# Nanobody design against a Rhodococcus monooxygenase

The target is a monooxygenase from Rhodococcus, possibly a single domain of it: MTTLFVLDVPENTAIAAVAGQDSAVEIDRIGPYFRIRSAGEIVIDRRATGCRHAVWYSGVAGLHRSRILQWDKDAMRVDAL

The binder starts as this nanobody, numbered sequentially along the chain: QVQLQESGGGLVMTGGSLRLSCAVSGRVHTILGVAWFRQAPGKEREFVSGMWLPLSSTYSADSVKDRFTISRDKTKNTVYLQMNSLKPEDTAVYYCAAGTNSDEDAVVKEEDYEYWGQGTQVTVSS

No binding measurements enter this account; every structure and outcome is a computed prediction.

## The binder's loops around target T13 and F34

Round 1 changes the binder from L to M at position 32, in CDR1, and from P to E at position 54, in CDR2. Both original residues rest on target T13, and P54 also meets target A17. Once these changes are made, binding is expected to decrease sharply relative to the starting design, which remains the incumbent, or best design so far. The variant has no reliable modelled placement on the target. A charge in place of a compact, rigid proline may suit this helical surface poorly, though the methionine could also be responsible.

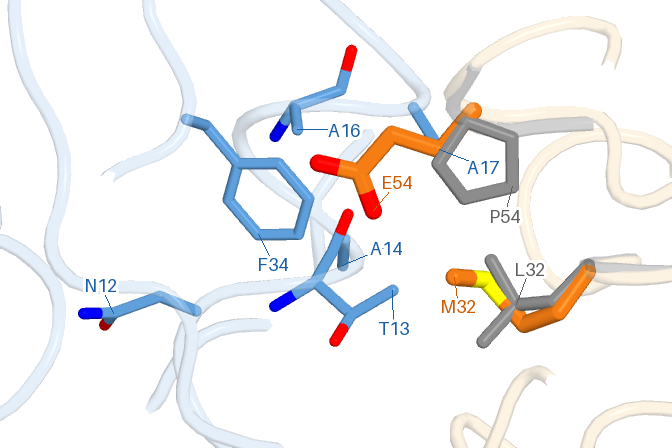
P to E at position 54 and L to M at position 32 are overlaid on the earlier pose near target T13, A17 and F34, with old side chains gray, new ones orange and target residues blue. The close-ups each come from a single predicted structure, whose polar contacts are dashed; a bond that most other predictions lack is treated as absent in the text.

Round 2 changes L to Q at position 55 and S to K at position 102, in CDR3. Binder L55 lies against the target's strand residues I27, D28, R29 and F34, while S102 touches target P10 and T13. With this pair, the binder is predicted to hold the target far less firmly, and the incumbent stays. No dependable complex emerges. Glutamine may weaken a largely nonpolar contact, or lysine may be too long for its site.

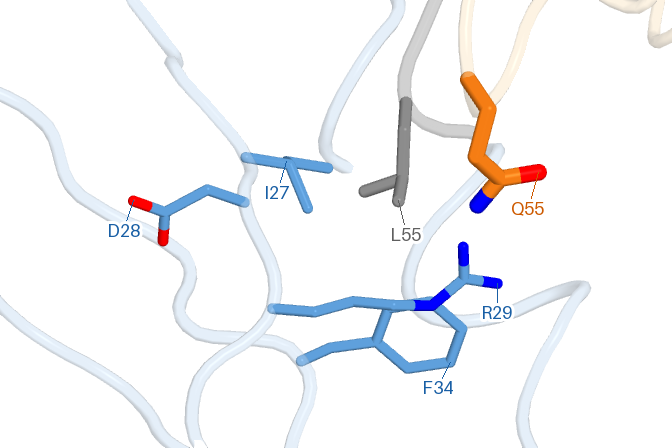
L to Q at position 55 is shown beside target I27, D28, R29 and F34.

Round 3 tries S to D at position 102 alone, replacing the serine that touches target P10 and T13. Modelled binding drops steeply, and the change is discarded. The binder's position becomes uncertain, so contacts offer no explanation. In this sequence, the loop may be unable to accommodate a negative charge so near the target.

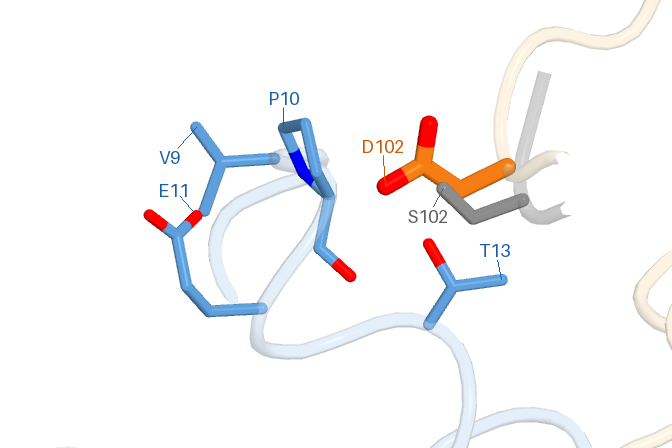
S to D at position 102 is shown with target V9, P10, E11 and T13.

Round 4 modifies the binder through L to V at position 55, the residue resting on target I27, D28, R29 and F34. Predicted affinity rises, and the variant becomes the incumbent. V55 keeps the same partners. Elsewhere, binder framework residue K74 gains a hydrogen bond to the backbone of target V25 and stops touching target Q21, while binder P54 leaves target A17. The shorter side chain may let the binder settle differently while still covering the strands.

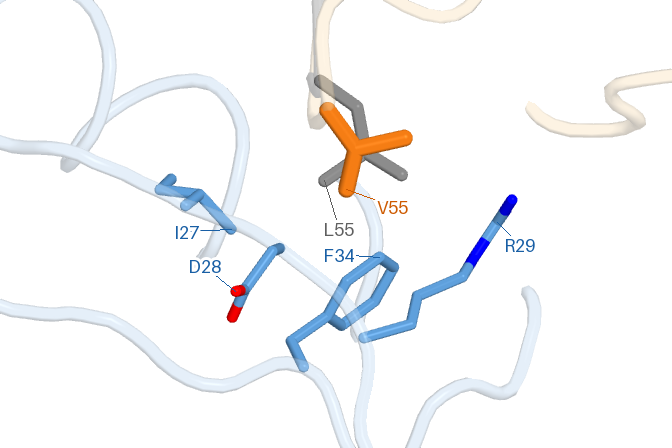
L to V at position 55 appears against target I27, D28, R29 and F34.

Round 5 changes V to I at position 28, L to I at position 32, S to D at position 102 and D to Y at position 103. Beforehand, binder V28 grazes target Q21, L32 and S102 touch target T13, and D103 has no lasting partner. With all four in place, binding is expected to increase, and all are carried forward.

Binder I28 now makes a backbone hydrogen bond to target Q21, and I32 stays on target T13. Binder D102 meets target P10 and T13, Y103 lies against target P10, and P54 moves from target T13 to F34. Aromatic rings often pack well on proline, which may help here. Aspartate at 102 was costly alone in round 3, so its surroundings appear to matter, perhaps including removal of the neighbouring charge at 103. No single change can be credited.

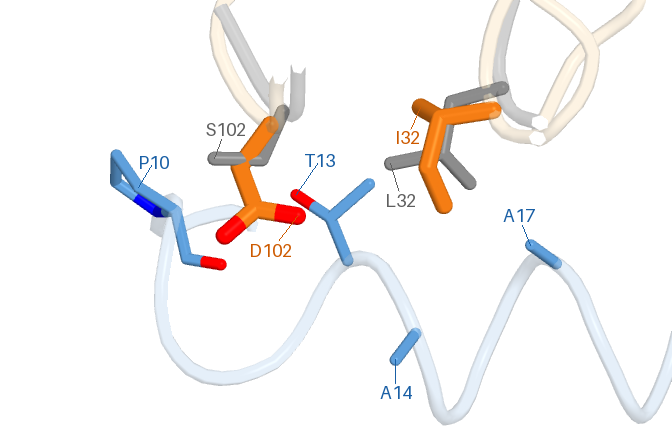
S to D at position 102 and L to I at position 32 are shown near target P10, T13, A14 and A17.

## Loop positions beside the contact surface

Round 6 changes G to A at position 33 and E to K at position 114, neither of which is in steady contact with the target. The binder is predicted to hold the target more firmly, and this variant takes over as incumbent. The new residues also lack steady partners, so contacts do not explain the gain. Alanine might restrict the motion of CDR1, or lysine might improve the overall charge balance.

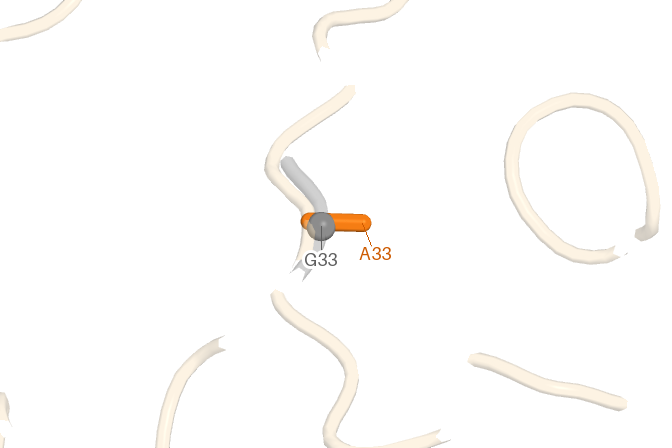
G to A at position 33 is shown, with no target residue near enough to draw.

Round 7 tries N to S at position 101 and D to Y at position 105, CDR3 sites with no persistent target contact. Computed binding rises, and both changes join the incumbent. Neither replacement engages the target steadily. Any benefit is probably indirect, perhaps through the shape of the loop carrying binder residues 102 to 104.

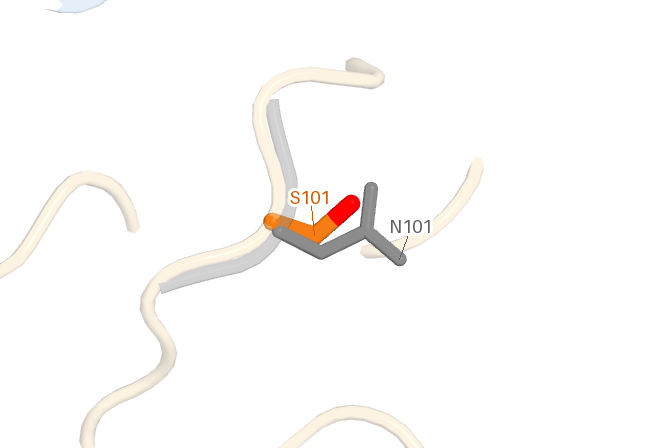
N to S at position 101 is shown without target residues, as none is close enough.

## CDR2 and CDR3 against the helix and strands

Round 8 changes I to V at position 31, P to M at position 54, D to P at position 102 and Y to W at position 103. In the incumbent, I31 has no steady partner, P54 again touches target A17, and Y103 touches target P10. Binder D102 lies against target P10 and T13, with a hydrogen bond from its backbone to T13. Predicted affinity falls greatly, and the set is dropped. No trustworthy arrangement is found. Removing one proline and adding another could distort both CDR2 and CDR3, but the effects cannot be separated.

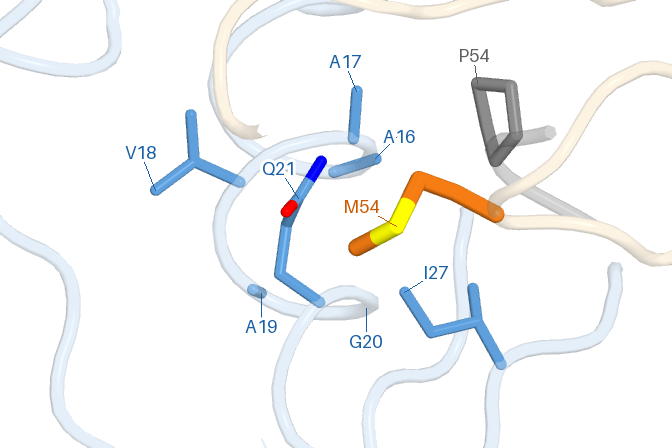
P to M at position 54 is overlaid on the earlier pose near target A16, A17, G20 and I27.

Round 9 changes P to G at position 54 and Y to R at position 103, sites that touch target A17 and P10 respectively. Binding is expected to decrease markedly relative to the incumbent, which is retained. The variant cannot be placed with confidence. Glycine gives up proline's rigidity and nonpolar surface, while arginine replaces an aromatic ring with a flexible, charged chain; either could be costly.

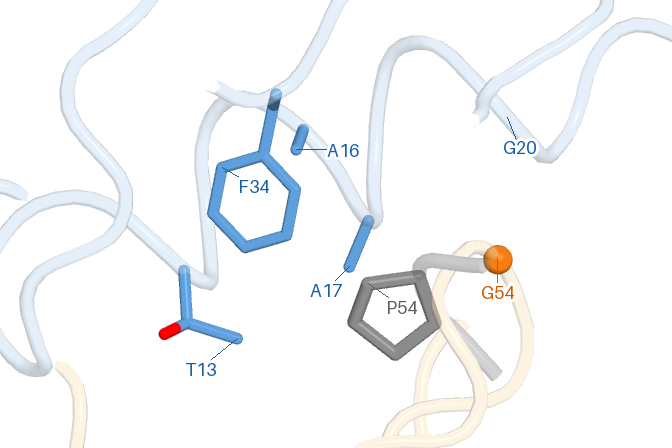
P to G at position 54 appears among target T13, A16, A17, G20 and F34.

Round 10 changes V to L at position 55 and D to S at position 102, restoring two starting residues. Binder V55 covers the target's strand patch, and D102 sits against target P10 and T13. With these reversals, the modelled binder holds the target much less firmly, so neither is kept.

Both residues keep their predecessors' contacts, and S102 even adds a hydrogen bond to the backbone of target P10. However, binder I28 loses its bond to target Q21, and binder W52 loses contact with target R29. These losses elsewhere may outweigh the local gain.

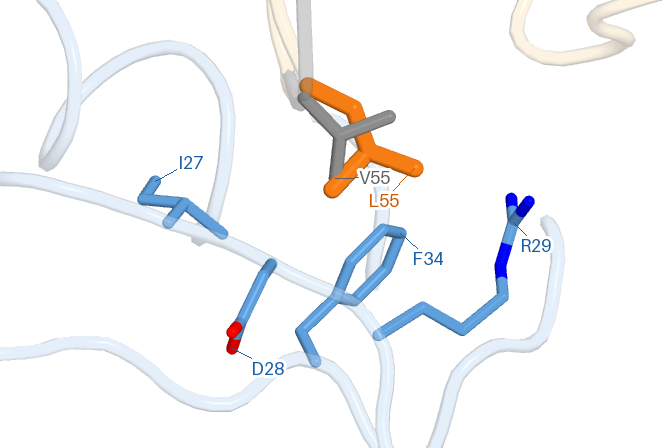
V to L at position 55 is drawn with target I27, D28, R29 and F34.

Round 11 tries only P to Y at position 54, where the proline rests on target A17. Predicted binding drops heavily, and the incumbent stands. No convincing bound position remains. Because this change is isolated, it suggests that the site cannot take a large ring, depends on proline's backbone constraint, or both.

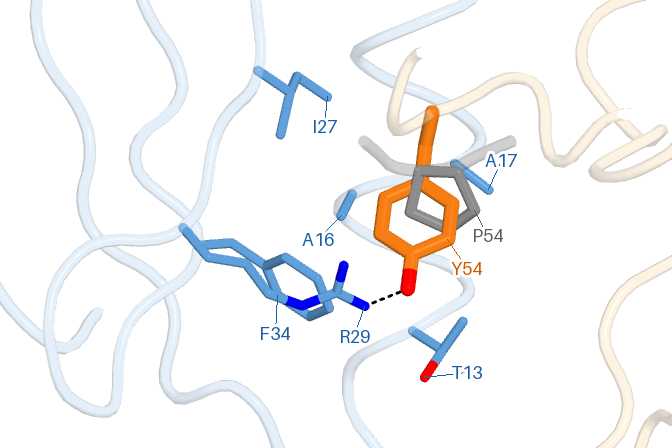
P to Y at position 54 is shown near target T13, A17, I27 and F34.

## The CDR1 edge and the central contacts

Round 12 modifies the binder through I to F at position 28 and Y to W at position 103. Binder I28 bonds through its backbone to target Q21, and Y103 lies on target P10. Predicted affinity holds roughly steady, and the incumbent is kept. Binder F28 packs against target Q21 in place of the hydrogen bond, while W103 still covers target P10. Both sites may tolerate these large rings, although opposing effects could be cancelling.

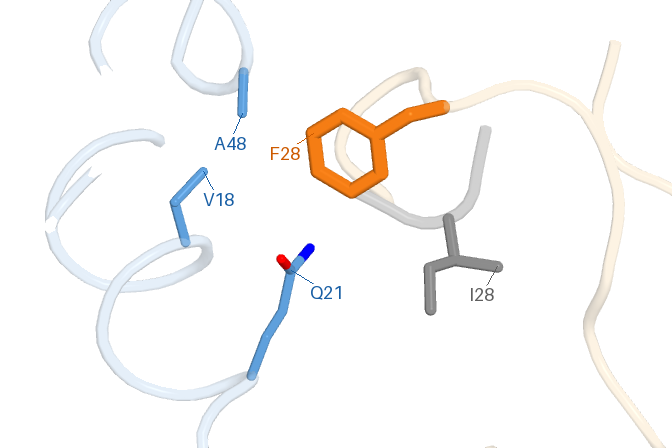
I to F at position 28 is shown near target V18, Q21 and A48, with the old binder overlaid on the new pose.

Round 13 changes H to W at position 29 and V to Y at position 55. Binder H29 touches target A48, and V55 meets target I27, D28, R29 and F34. Once both are replaced, binding is expected to decrease greatly, and the variant is set aside. Its placement is unreliable. Each change adds bulk at an existing contact, so crowding at either site is plausible.

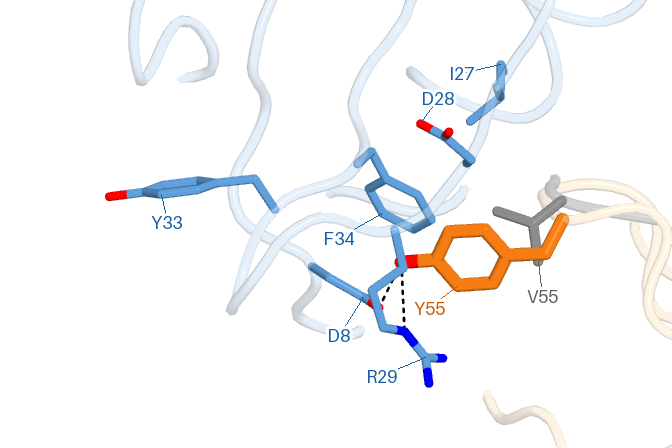
V to Y at position 55 appears beside target I27, D28, R29 and F34.

Round 14 changes I to V at position 32 and P to F at position 54, which touch target T13 and A17 respectively. The binder is predicted to hold the target far less firmly, leaving the incumbent in place. There is no credible complex to inspect. Phenylalanine resembles the tyrosine of round 11 and may cause the same difficulty, though shortening residue 32 could contribute.

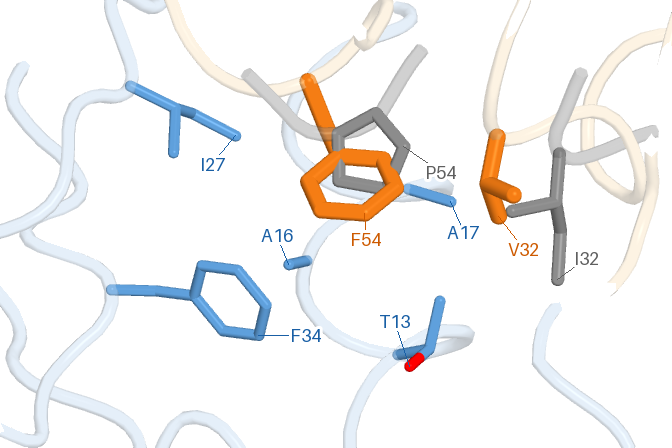
P to F at position 54 and I to V at position 32 are drawn near target T13, A17 and F34.

Round 15 tries I to T at position 28, H to W at position 29, W to T at position 52 and D to L at position 102. Binder I28 bonds to target Q21, H29 touches target A48, W52 spans target T13, R29 and F34, and D102 meets target P10 and T13. Modelled binding drops sharply, and nothing is carried forward. The bound arrangement is uncertain. Threonine probably cannot bridge helix and strands as tryptophan does, but any of the other changes could share the blame.

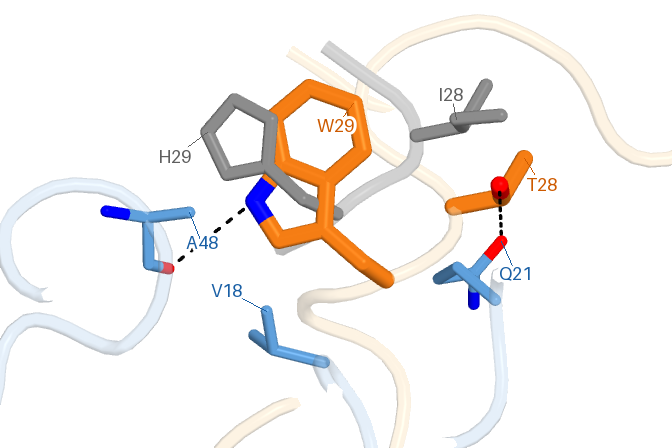
H to W at position 29 and I to T at position 28 are shown with target V18, Q21 and A48.

Round 16 changes V to Y at position 55, on the target's strand patch, and D to E at position 102, against target P10 and T13. Computed affinity falls a long way, and the incumbent remains. The binder shifts on the target: Y55 still reaches the patch, but E102 has no steady contact and W52 parts from target R29. The larger side chains may push the loops out of register.

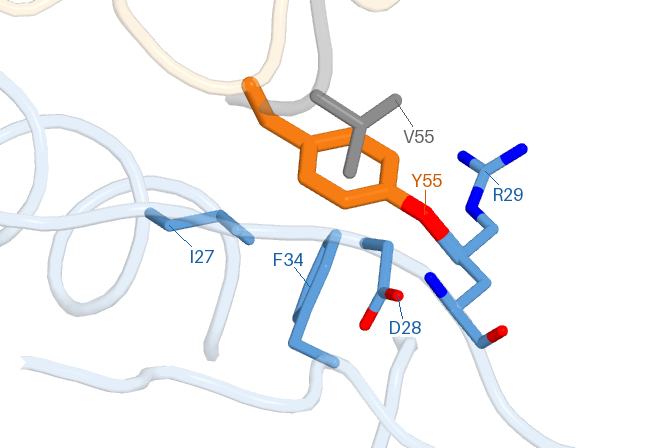
V to Y at position 55 is shown facing target I27, D28, R29 and F34.

Round 17 changes W to L at position 52 and P to R at position 54. Binder W52 contacts target T13, R29 and F34, and P54 contacts target A17. Binding is expected to decrease steeply relative to the incumbent, so both changes are rejected. The model yields no dependable placement. Leucine offers less surface than tryptophan, and a long, charged arginine may be a poor substitute for proline beside a small alanine.

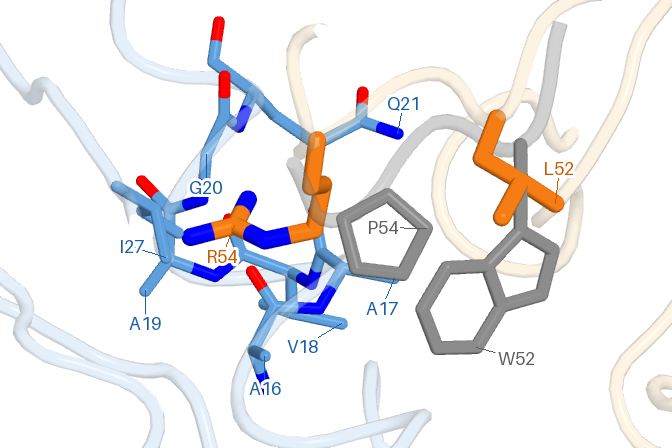
P to R at position 54 and W to L at position 52 are overlaid on the earlier pose near target A16, A17, G20 and I27.

Round 18 changes I to V at position 31, which has no steady partner, and D to Y at position 102, which touches target P10 and T13. With these changes, the binder is predicted to hold the target less firmly, and the incumbent stays. Y102 preserves the aspartate's contacts, including the backbone hydrogen bond, and also reaches target A14. Yet binder I28 and W52 lose their links to target Q21 and R29 respectively, as in round 10. The added contact may come at the expense of the wider fit.

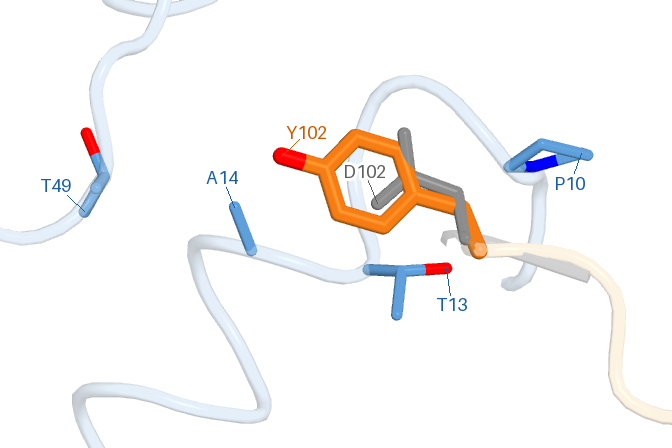
D to Y at position 102 appears with target P10, T13, A14 and T49.

Round 19 tries I to T at position 28, I to V at position 31, P to T at position 54 and E to Q at position 104. Binder I28 bonds to target Q21, I31 has no lasting contact, P54 touches target A17, and E104 forms a salt bridge with target R29. Predicted binding drops severely, and the incumbent is unchanged. No reliable complex results. Neutral glutamine cannot form the salt bridge, although losing the proline might be enough to explain the result.

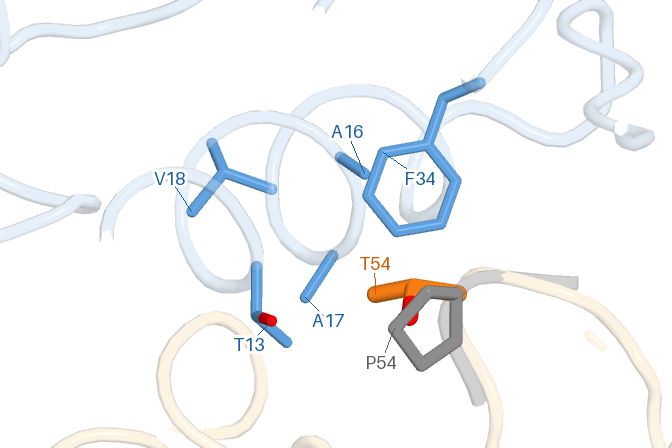
P to T at position 54 is overlaid on the earlier pose beside target T13, A16, A17 and F34.

## The interface as a whole

The best design is the incumbent from round 7, which combines the changes of rounds 4 to 7 and is predicted to bind far better than the start.

Its sequence is: QVQLQESGGGLVMTGGSLRLSCAVSGRIHTIIAVAWFRQAPGKEREFVSGMWLPVSSTYSADSVKDRFTISRDKTKNTVYLQMNSLKPEDTAVYYCAAGTSDYEYAVVKEEDYKYWGQGTQVTVSS

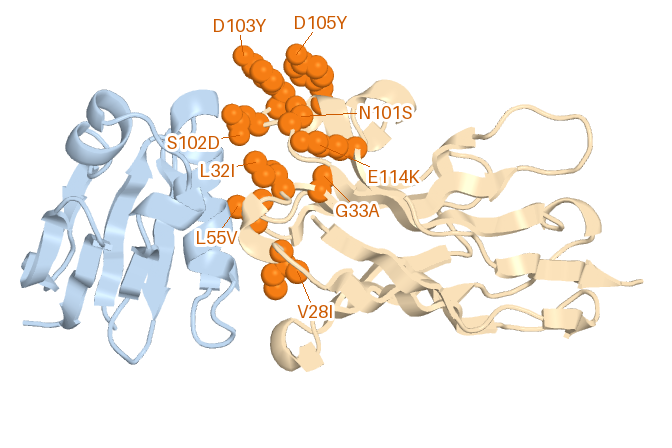
The whole final complex shows the target in pale blue and the binder in pale orange, with side chains that differ from the start as orange spheres.

The predictions favor a closely fitted CDR2. It has a broad aromatic W52 across target T13, R29 and F34, a rigid P54 at target A17, and a small hydrophobic V55 on target I27, D28, R29 and F34. Valine at 55 is the only improvement traced to a single change.

In CDR3, they favor D102 against target P10 and T13 when accompanied by the other retained changes, an aromatic residue at 103 on target P10, and an acidic E104 opposite target R29. In CDR1, I32 rests on target T13, H29 meets target A48, and the backbone of I28 bonds to target Q21. Framework K74, never varied, bonds to the backbone of target G20 and V25. Binder A33 with K114, and S101 with Y105, help as pairs without steady target contact.

The predictions argue against replacing binder P54, since every variant lacking it fares far worse, though only tyrosine is tested alone. On the evidence of combined changes, they also discourage shrinking binder W52, enlarging residues 29 or 55, and placing long or bulky side chains at 102. They favor preserving the fit across all three loops over adding a contact at one spot.